Designing a nanobody against a copper-binding protein

The target, a copper-binding protein from Pseudomonadota: MHTVAKLALAAAILGTAPFSSHAASDETTPSASAQSDGQMSEGEIRKVDKEARKITIRHGELKNLEMPPMTMVFQVKEPEMVDKVKQGDKVSFLAEKIGGKFTVTQIQVKQ

The starting nanobody, numbered sequentially along its chain: EVQLVESGGGVVQPGGSLRLSCVASRIPSRPLNMAWYRQTPGNQRDWLATINSEGITFYADSVKGRFTVSRDNAKNTVYLQMNSLRPEDTALYYCRDINPDYWGQGTLVTVSS

A model of the two together, with the target as the first chain:
Amino acid sequence: MHTVAKLALAAAILGTAPFSSHAASDETTPSASAQSDGQMSEGEIRKVDKEARKITIRHGELKNLEMPPMTMVFQVKEPEMVDKVKQGDKVSFLAEKIGGKFTVTQIQVKQ
Amino acid sequence: EVQLVESGGGVVQPGGSLRLSCVASRIPSRPLNMAWYRQTPGNQRDWLATINSEGITFYADSVKGRFTVSRDNAKNTVYLQMNSLRPEDTALYYCRDINPDYWGQGTLVTVSS
Repeated sequence: MHTVAKLALAAAILGTAPFSSHAASDETTPSASAQSDGQMSEGEIRKVDKEARKITIRHGELKNLEMPPMTMVFQVKEPEMVDKVKQGDKVSFLAEKIGGKFTVTQIQVKQ
Repeated sequence: EVQLVESGGGVVQPGGSLRLSCVASRIPSRPLNMAWYRQTPGNQRDWLATINSEGITFYADSVKGRFTVSRDNAKNTVYLQMNSLRPEDTALYYCRDINPDYWGQGTLVTVSS
């Protein structure tokens, strides 16, 4: 009757297999799952505290966090980020809320 | 579960002044970063001003020089002093605790002659 096509599935389980679909999307825009480069924000470094691994940024709107313009203290995801910036640097950065803390996950000094 | 209640809205003439208050209750032990927004019918909420937990203030260009945000931590209250009001300032005004994102219910300001 019908639909034994159910079987069609088979094979393979679907052999097909869920992952087949690739991962499929290897060329996926990573932004969808990993992070969103289109949500980078701009700011100016106001202070760097290397011992505490924190940076203070005067930033514009952070759309990914629905945060209005302000000056705020961020932790850094990688300790070496505090060594890449200095007071007065204009930066492009991504911040995320990790473990309840606002954390810089990407940062680049703008020339 | 912080709760925010705005008050101080009303009807004023152009050129007039109002002071809005936002009283916070059930305050968590975390620092509070507070902002004021306004909304007209059919539009998104517009950011107006922020005062962070250290008292540092930021303003949208449209209100800079006319609006002043301040806070009184002993009363858990944030204020928005609005001077030189114009008809285009007519809106529902909200205060917001930024992240984790709590909003008050709003207070209506009407500026008309």

All structures and binding effects here, however plausible, are computed predictions rather than measurements.

The variant with histidine in place of Asn33, in the binder's CDR1, shows improved predicted binding. Both side chains rest against the target's Met70, so the contacts alone don't explain the gain, though a flat ring may cover methionine better than a small amide does. This variant becomes the template, the design on which further swaps are made.

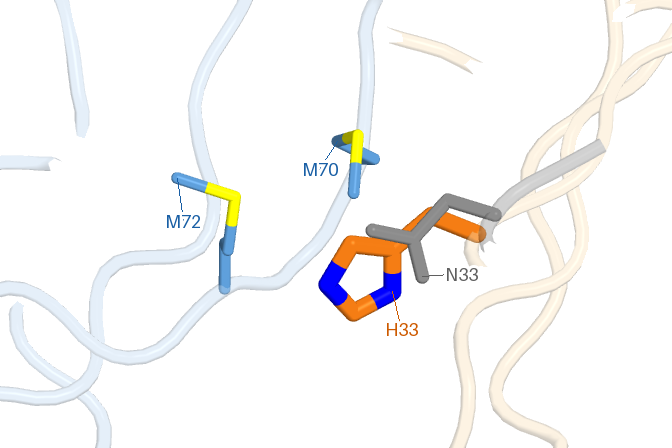
Histidine (new, orange) in place of Asn33 (old, gray), beside the target's Met70 and Met72 (blue). Throughout, dashed lines are the polar contacts of just the one model drawn; only those that persist from model to model count as bonds in the text.

With lysine in place of Asn52 and tyrosine in place of Phe58, both in CDR2, predicted affinity comes out far behind the template's. Asn52 hydrogen-bonds to the backbone of the target's Thr71, while Phe58 lies against the target's Arg58, Pro69 and Met70. The variant has no reliable placement, and either the new charge or the added hydroxyl could be responsible.

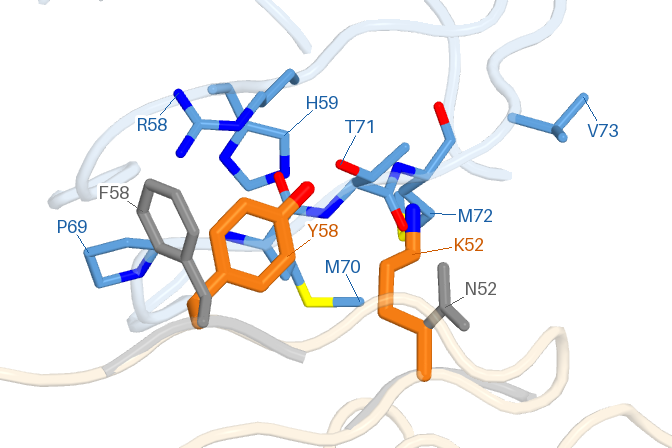
Lysine at 52 and tyrosine at 58, laid onto the template's pose near the target's Arg58, Pro69, Met70 and Thr71.

Valine in place of Arg96 and tyrosine in place of Asn99, in CDR3, leave the modelled hold much looser. In the template, Arg96 hydrogen-bonds to the backbone of the target's Glu66, and Asn99 bonds to the target's Lys97 and touches its Phe102. Valine's side chain cannot make arginine's bond and tyrosine needs extra room, but with no trustworthy complex the two effects can't be separated.

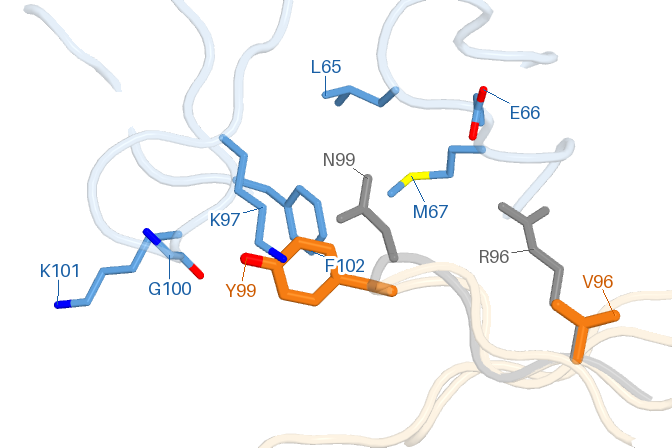
Valine at 96 and tyrosine at 99, laid onto the template's pose near the target's Glu66, Lys97 and Phe102.

Next is tryptophan in place of Phe58, and the result is predicted to be a far looser binder. It finds no dependable position on the target. The larger double ring may fit poorly where phenylalanine meets the target's Arg58, Pro69 and Met70.

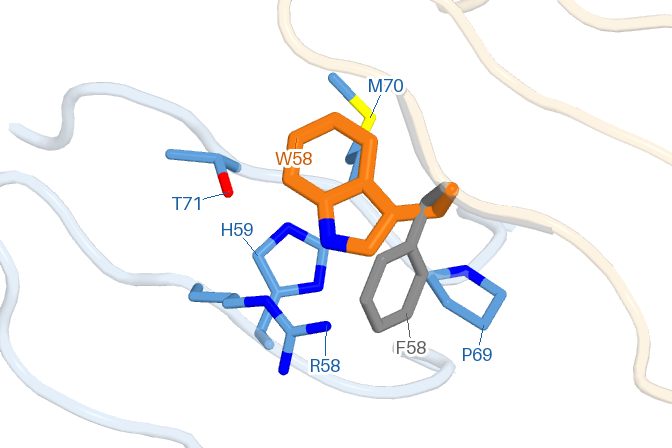
Tryptophan at 58, laid onto the template's pose by the target's Arg58, Pro69 and Met70.

The binder is altered by valine in place of Asn52, and its computed grip loosens sharply. The docking becomes uncertain. Valine has no polar group to offer the backbone of the target's Thr71, which suggests that the hydrogen bond there matters.

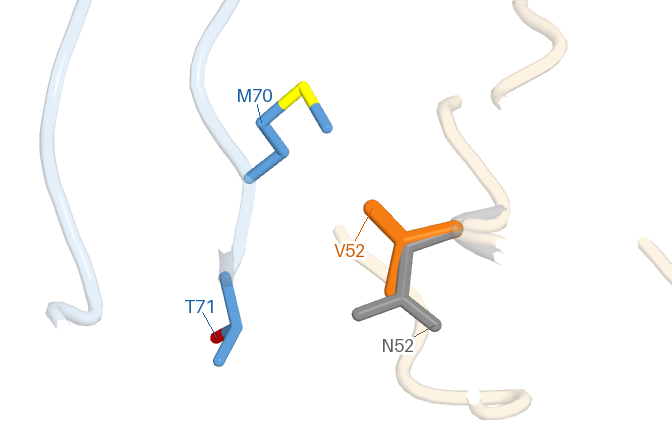
Valine at 52, laid onto the template's pose beside the target's Met70 and Thr71.

Alanine in place of Pro100, in CDR3, is flagged for a possible large loss of affinity. The proline has no lasting contact with the target, yet without it the binder cannot be placed reliably. Proline restricts the backbone, so it may shape the loop for its neighbors.

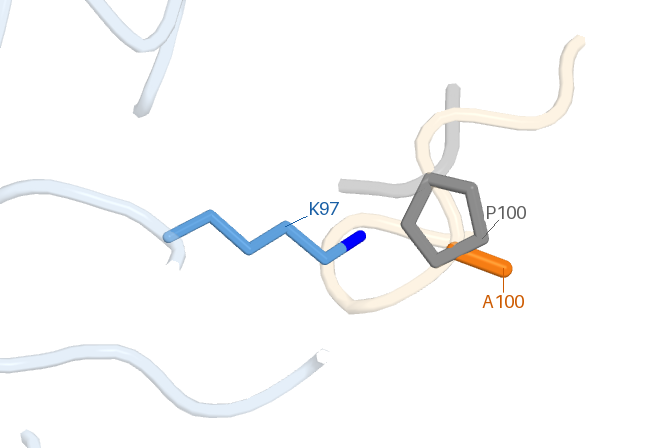
Alanine in place of Pro100, with the target's Lys97.

The variant with leucine in place of Ile98 and isoleucine in place of Pro100 shows greatly reduced predicted binding. Ile98 normally nestles against the target's Met67, Pro68 and Met70, but here no convincing complex forms. Since replacing Pro100 is already costly alone, this says little about leucine.

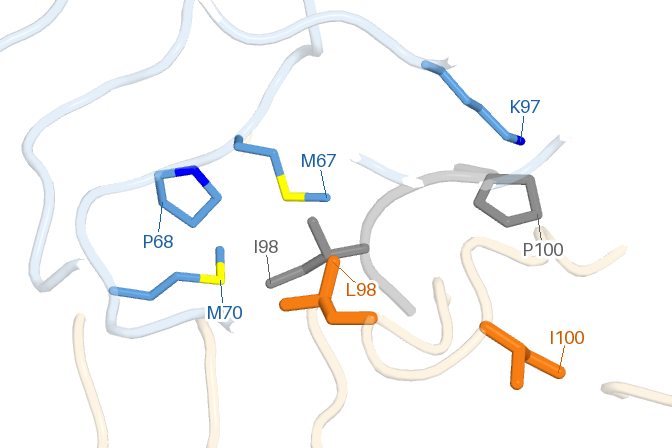
Leucine at 98 and isoleucine at 100, with the target's Met67, Pro68, Met70 and Lys97.

With isoleucine in place of His33, expected affinity falls far behind the template's. Histidine sits against the target's Met70, whereas this variant has no clear binding position. A greasy side chain might seem a natural partner for methionine, but the branched shape may suit this spot less than flat histidine or asparagine. The template stays.

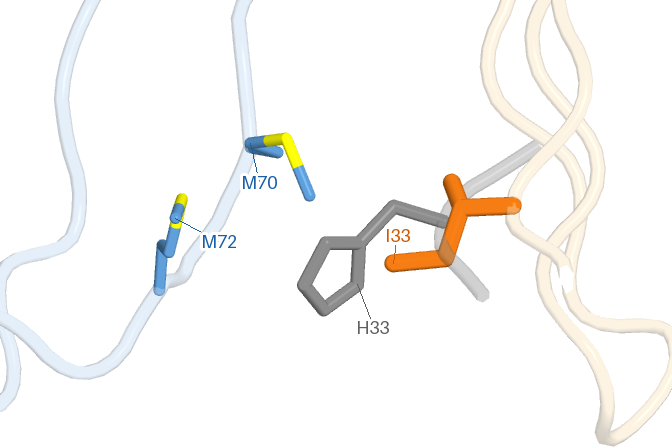
Isoleucine in place of His33, near the target's Met70 and Met72.

Isoleucine in place of Phe58 and methionine in place of Ile98 leave the predicted hold looser. Ile58 keeps no steady contact, and Met98 trades the target's Pro68 for Met72 while staying on Met67 and Met70. As the binder shifts, its Tyr37 bonds to the backbone of the target's Glu66, its Arg45 forms a salt bridge with that glutamate, and its Arg96 bonds to the backbone of the target's Leu65. Meanwhile His33 leaves the target's Met70, and Trp47 and Thr50 lose the target's Pro69. The new polar links apparently don't repay those losses.

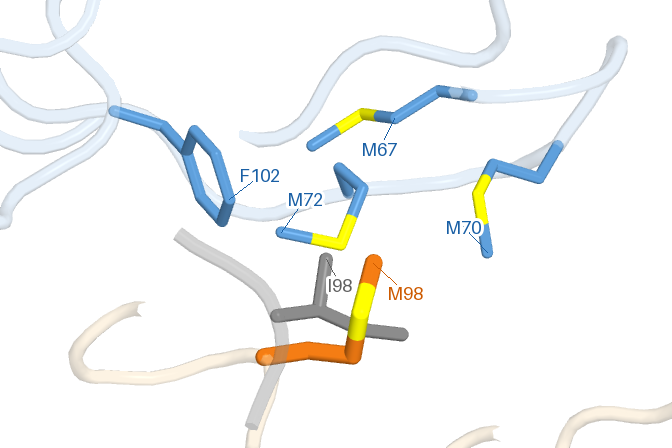
Methionine in place of Ile98, with the old binder laid onto the new pose, by the target's Met67, Met70 and Met72.

Now come glutamine in place of Asn52 and isoleucine in place of Asn99, and the result is predicted to be a far tighter binder. The pose shifts. Gln52 keeps the hydrogen bond to the backbone of the target's Thr71, and its longer side chain also lies along Met70 and Thr71. Ile99 gives up the bond to the target's Lys97 but gathers Met67 and Met72 alongside Phe102, a hydrophobic patch well suited to a nonpolar side chain. Either swap could contribute, and both enter the template.

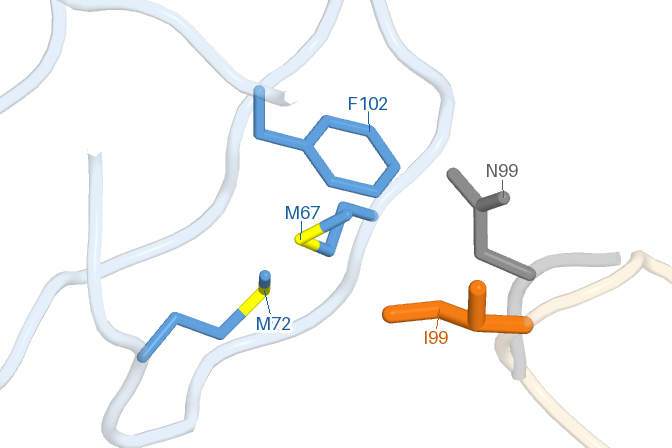
Isoleucine in place of Asn99, with the old binder laid onto the new pose, among the target's Met67, Met72 and Phe102.

The binder is altered by tryptophan in place of Phe58 and asparagine in place of its CDR3 residue Tyr102, and the modelled grip becomes much looser. Trp58 touches the same target residues as before, Arg58, Pro69 and Met70, and neither side chain at 102 holds the target steadily. The contacts offer no explanation, though tryptophan also fares badly alone on the earlier template.

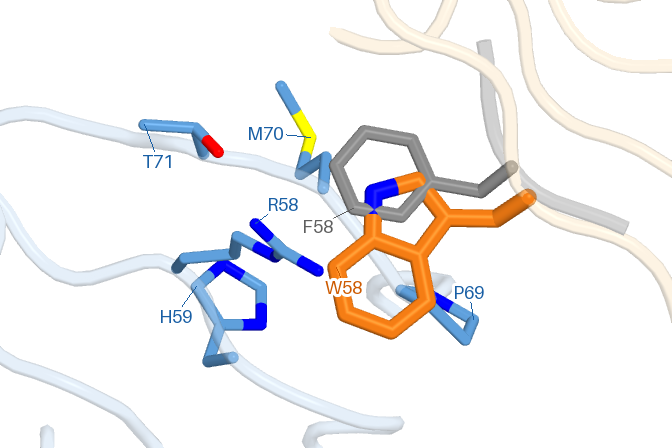
Tryptophan in place of Phe58, with the target's Arg58, Pro69 and Met70.

Tryptophan in place of Ala35, in CDR1, and methionine in place of Arg96 are flagged for a possible steep drop in affinity. Ala35 only grazes the target's Pro68, and there may be no room for a large ring. Methionine also cannot reproduce arginine's bond to the backbone of the target's Glu66. The variant's position is too uncertain to tell which matters more.

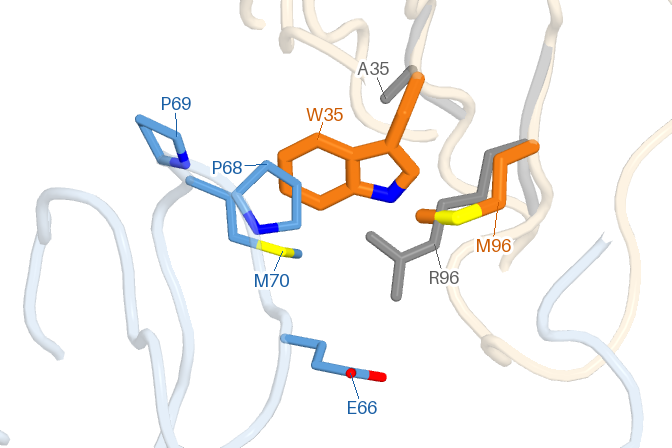
Tryptophan at 35 and methionine at 96, laid onto the template's pose near the target's Glu66 and Pro68.

The variant with alanine in place of Phe58 and serine in place of Ile99 shows much weaker predicted binding. It docks differently, with Ala58 on the target's Thr71 instead of Arg58, Pro69 and Met70. Ser99 merely brushes the target's Lys97 and Phe102 and misses Met67 and Met72. Shrinking both side chains probably leaves too little hydrophobic surface buried.

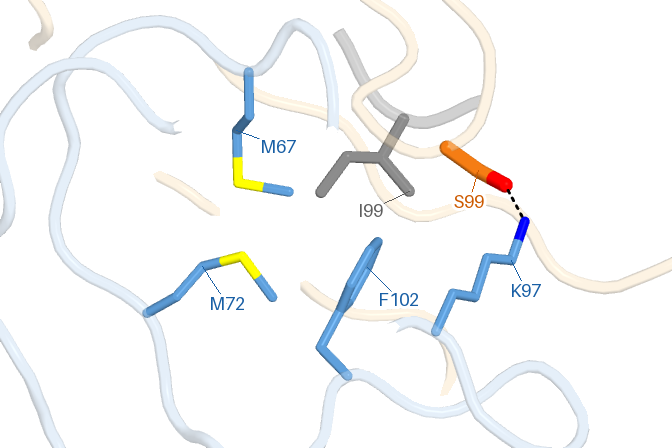
Serine in place of Ile99, with the target's Met67, Met72, Lys97 and Phe102.

With asparagine in place of Gln52, restoring the starting residue, computed affinity comes out far behind. Glutamine lies along the target's Met70 and Thr71 and bonds to the latter's backbone, while asparagine hardly reaches Thr71. This isolates glutamine's value when Ile99 is present: its extra methylene seems to supply the reach this pose needs. Gln52 stays.

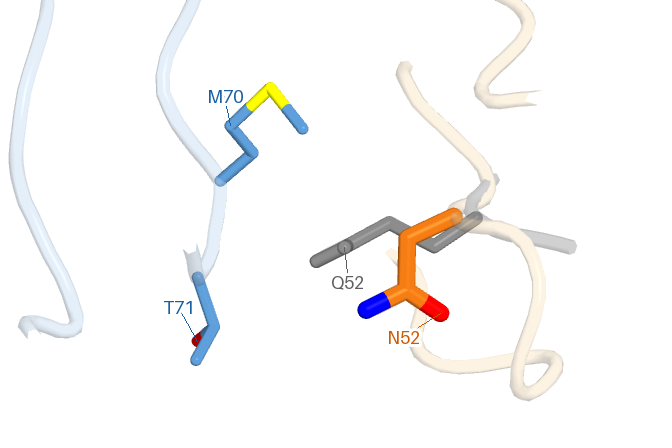
Asparagine in place of Gln52, beside the target's Met70 and Thr71.

Aspartate in place of Phe58 leaves the expected hold far looser. It forms a salt bridge with the target's Arg58 and still touches Pro69, but loses Met70. The binder shifts, bringing its Ile56 against the target's Thr71. A charge pair, which must compete with water, seems a poor exchange for the ring's broad contact.

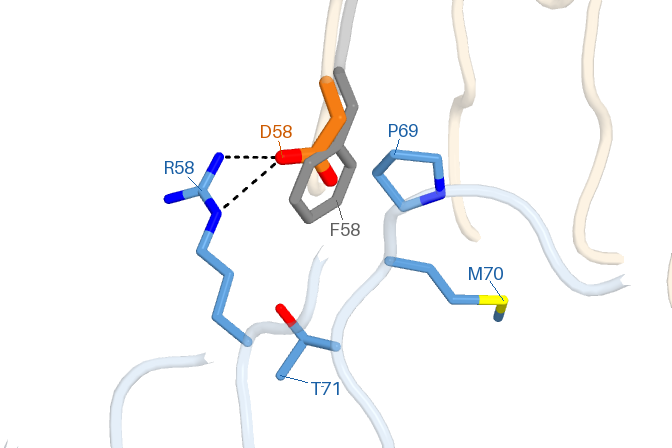
Aspartate in place of Phe58, with the target's Arg58, Pro69, Met70 and Thr71.

Next are aspartate in place of Ile56, in CDR2, and glycine in place of Asp101, in CDR3, and the result is predicted to bind more tightly. Ile56 only skims the target's Arg58, while Asp101 touches the target's Lys6 and sits near its similarly charged Glu66. In the shifted pose, neither new residue makes a lasting contact. Relief of repulsion from Glu66 is a plausible reason, though neither swap is tested alone. Both are carried into the template.

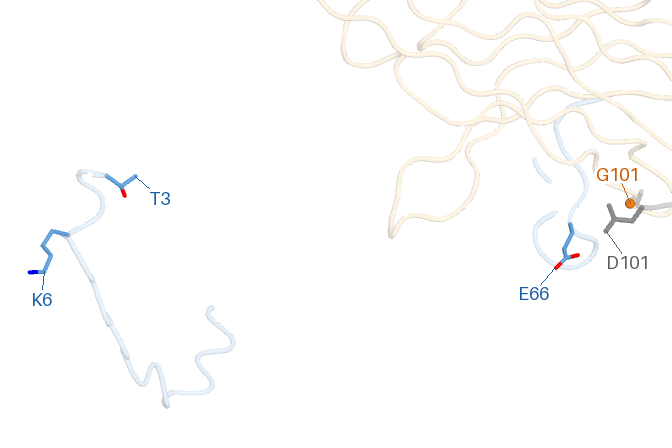
Glycine in place of Asp101, with the target's Thr3, Lys6 and Glu66.

The binder is altered by leucine in place of Phe58 and glycine in place of Ile99, and its predicted grip slackens greatly. The pose shifts, but Leu58 still meets the target's Arg58, Pro69 and Met70. Gly99, with no side chain, loses the target's Met67, Met72 and Phe102. That uncovered patch is the likelier cause, though leucine may share the cost.

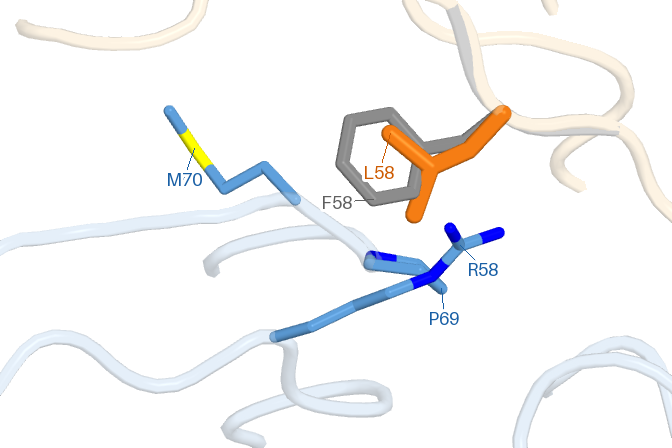
Leucine in place of Phe58, with the old binder laid onto the new pose, by the target's Arg58, Pro69 and Met70.

Asparagine in place of Phe58 is flagged for a possible loss of affinity. It hydrogen-bonds to the target's Arg58 and touches Pro69, but the binder shifts and the contact with Met70 goes. As with aspartate, a polar link to the arginine doesn't appear to replace the ring.

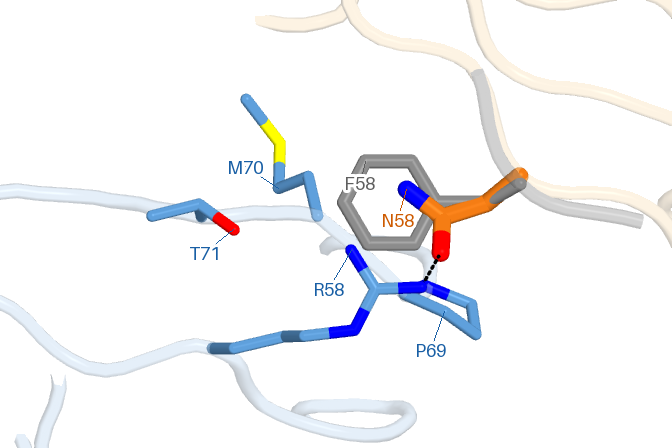
Asparagine in place of Phe58, with the target's Arg58, Pro69, Met70 and Thr71.

The variant with glutamate in place of Thr50, in CDR2, and tyrosine in place of Phe58 shows sharply reduced predicted binding. It adopts a different pose. Where Thr50 bonds to the backbone of the target's Pro69, Glu50 lies against Met72 and Val73 and bonds to the latter's backbone. Tyr58 leaves phenylalanine's usual partners to touch the target's Lys54 and Val73, bonding to the lysine. These contacts seem worth less than those they replace, and neither swap is kept.

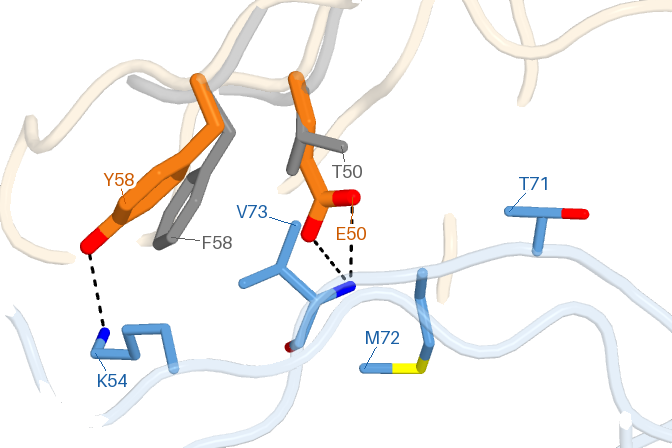
Glutamate at 50 and tyrosine at 58, with the old binder laid onto the new pose, near the target's Lys54, Met72 and Val73.

The best design overall carries His33, Gln52, Asp56, Ile99 and Gly101. It is predicted to bind far better than the start, with a confidently modelled interface: EVQLVESGGGVVQPGGSLRLSCVASRIPSRPLHMAWYRQTPGNQRDWLATIQSEGDTFYADSVKGRFTVSRDNAKNTVYLQMNSLRPEDTALYYCRDIIPGYWGQGTLVTVSS

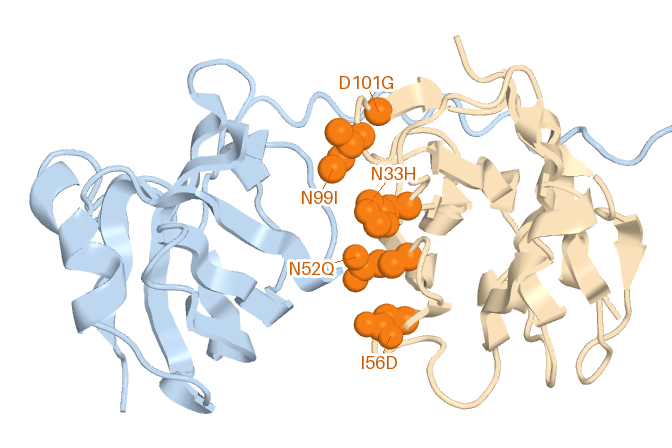
The whole final complex, with the target pale blue, the binder pale orange and the side chains that differ from the start as orange spheres.

The predictions favor a binder that covers the target's loop and strand from Glu66 to Met72 with well-fitted, mostly nonpolar side chains. The target's Met70 is central, touched by the binder's His33, Gln52, Phe58 and Ile98. The binder's framework Trp47 covers Pro68 and Pro69, and its Ile99 fills the patch of Met67, Met72 and Phe102. Position 33 does best with histidine's flat ring and position 58 with phenylalanine, which no variant replaces without a predicted loss.

The favored hydrogen bonds go to the target's backbone: Arg96 to Glu66, Thr50 to Pro69, and Gln52, long enough to reach, to Thr71. The predictions also favor keeping the binder's Pro100 and, more tentatively, avoiding a negative charge at 101. They argue against valine at 52, isoleucine at 33, tiny side chains at 99, and trading the ring at 58 for a bulkier one or for a polar link to the target's Arg58.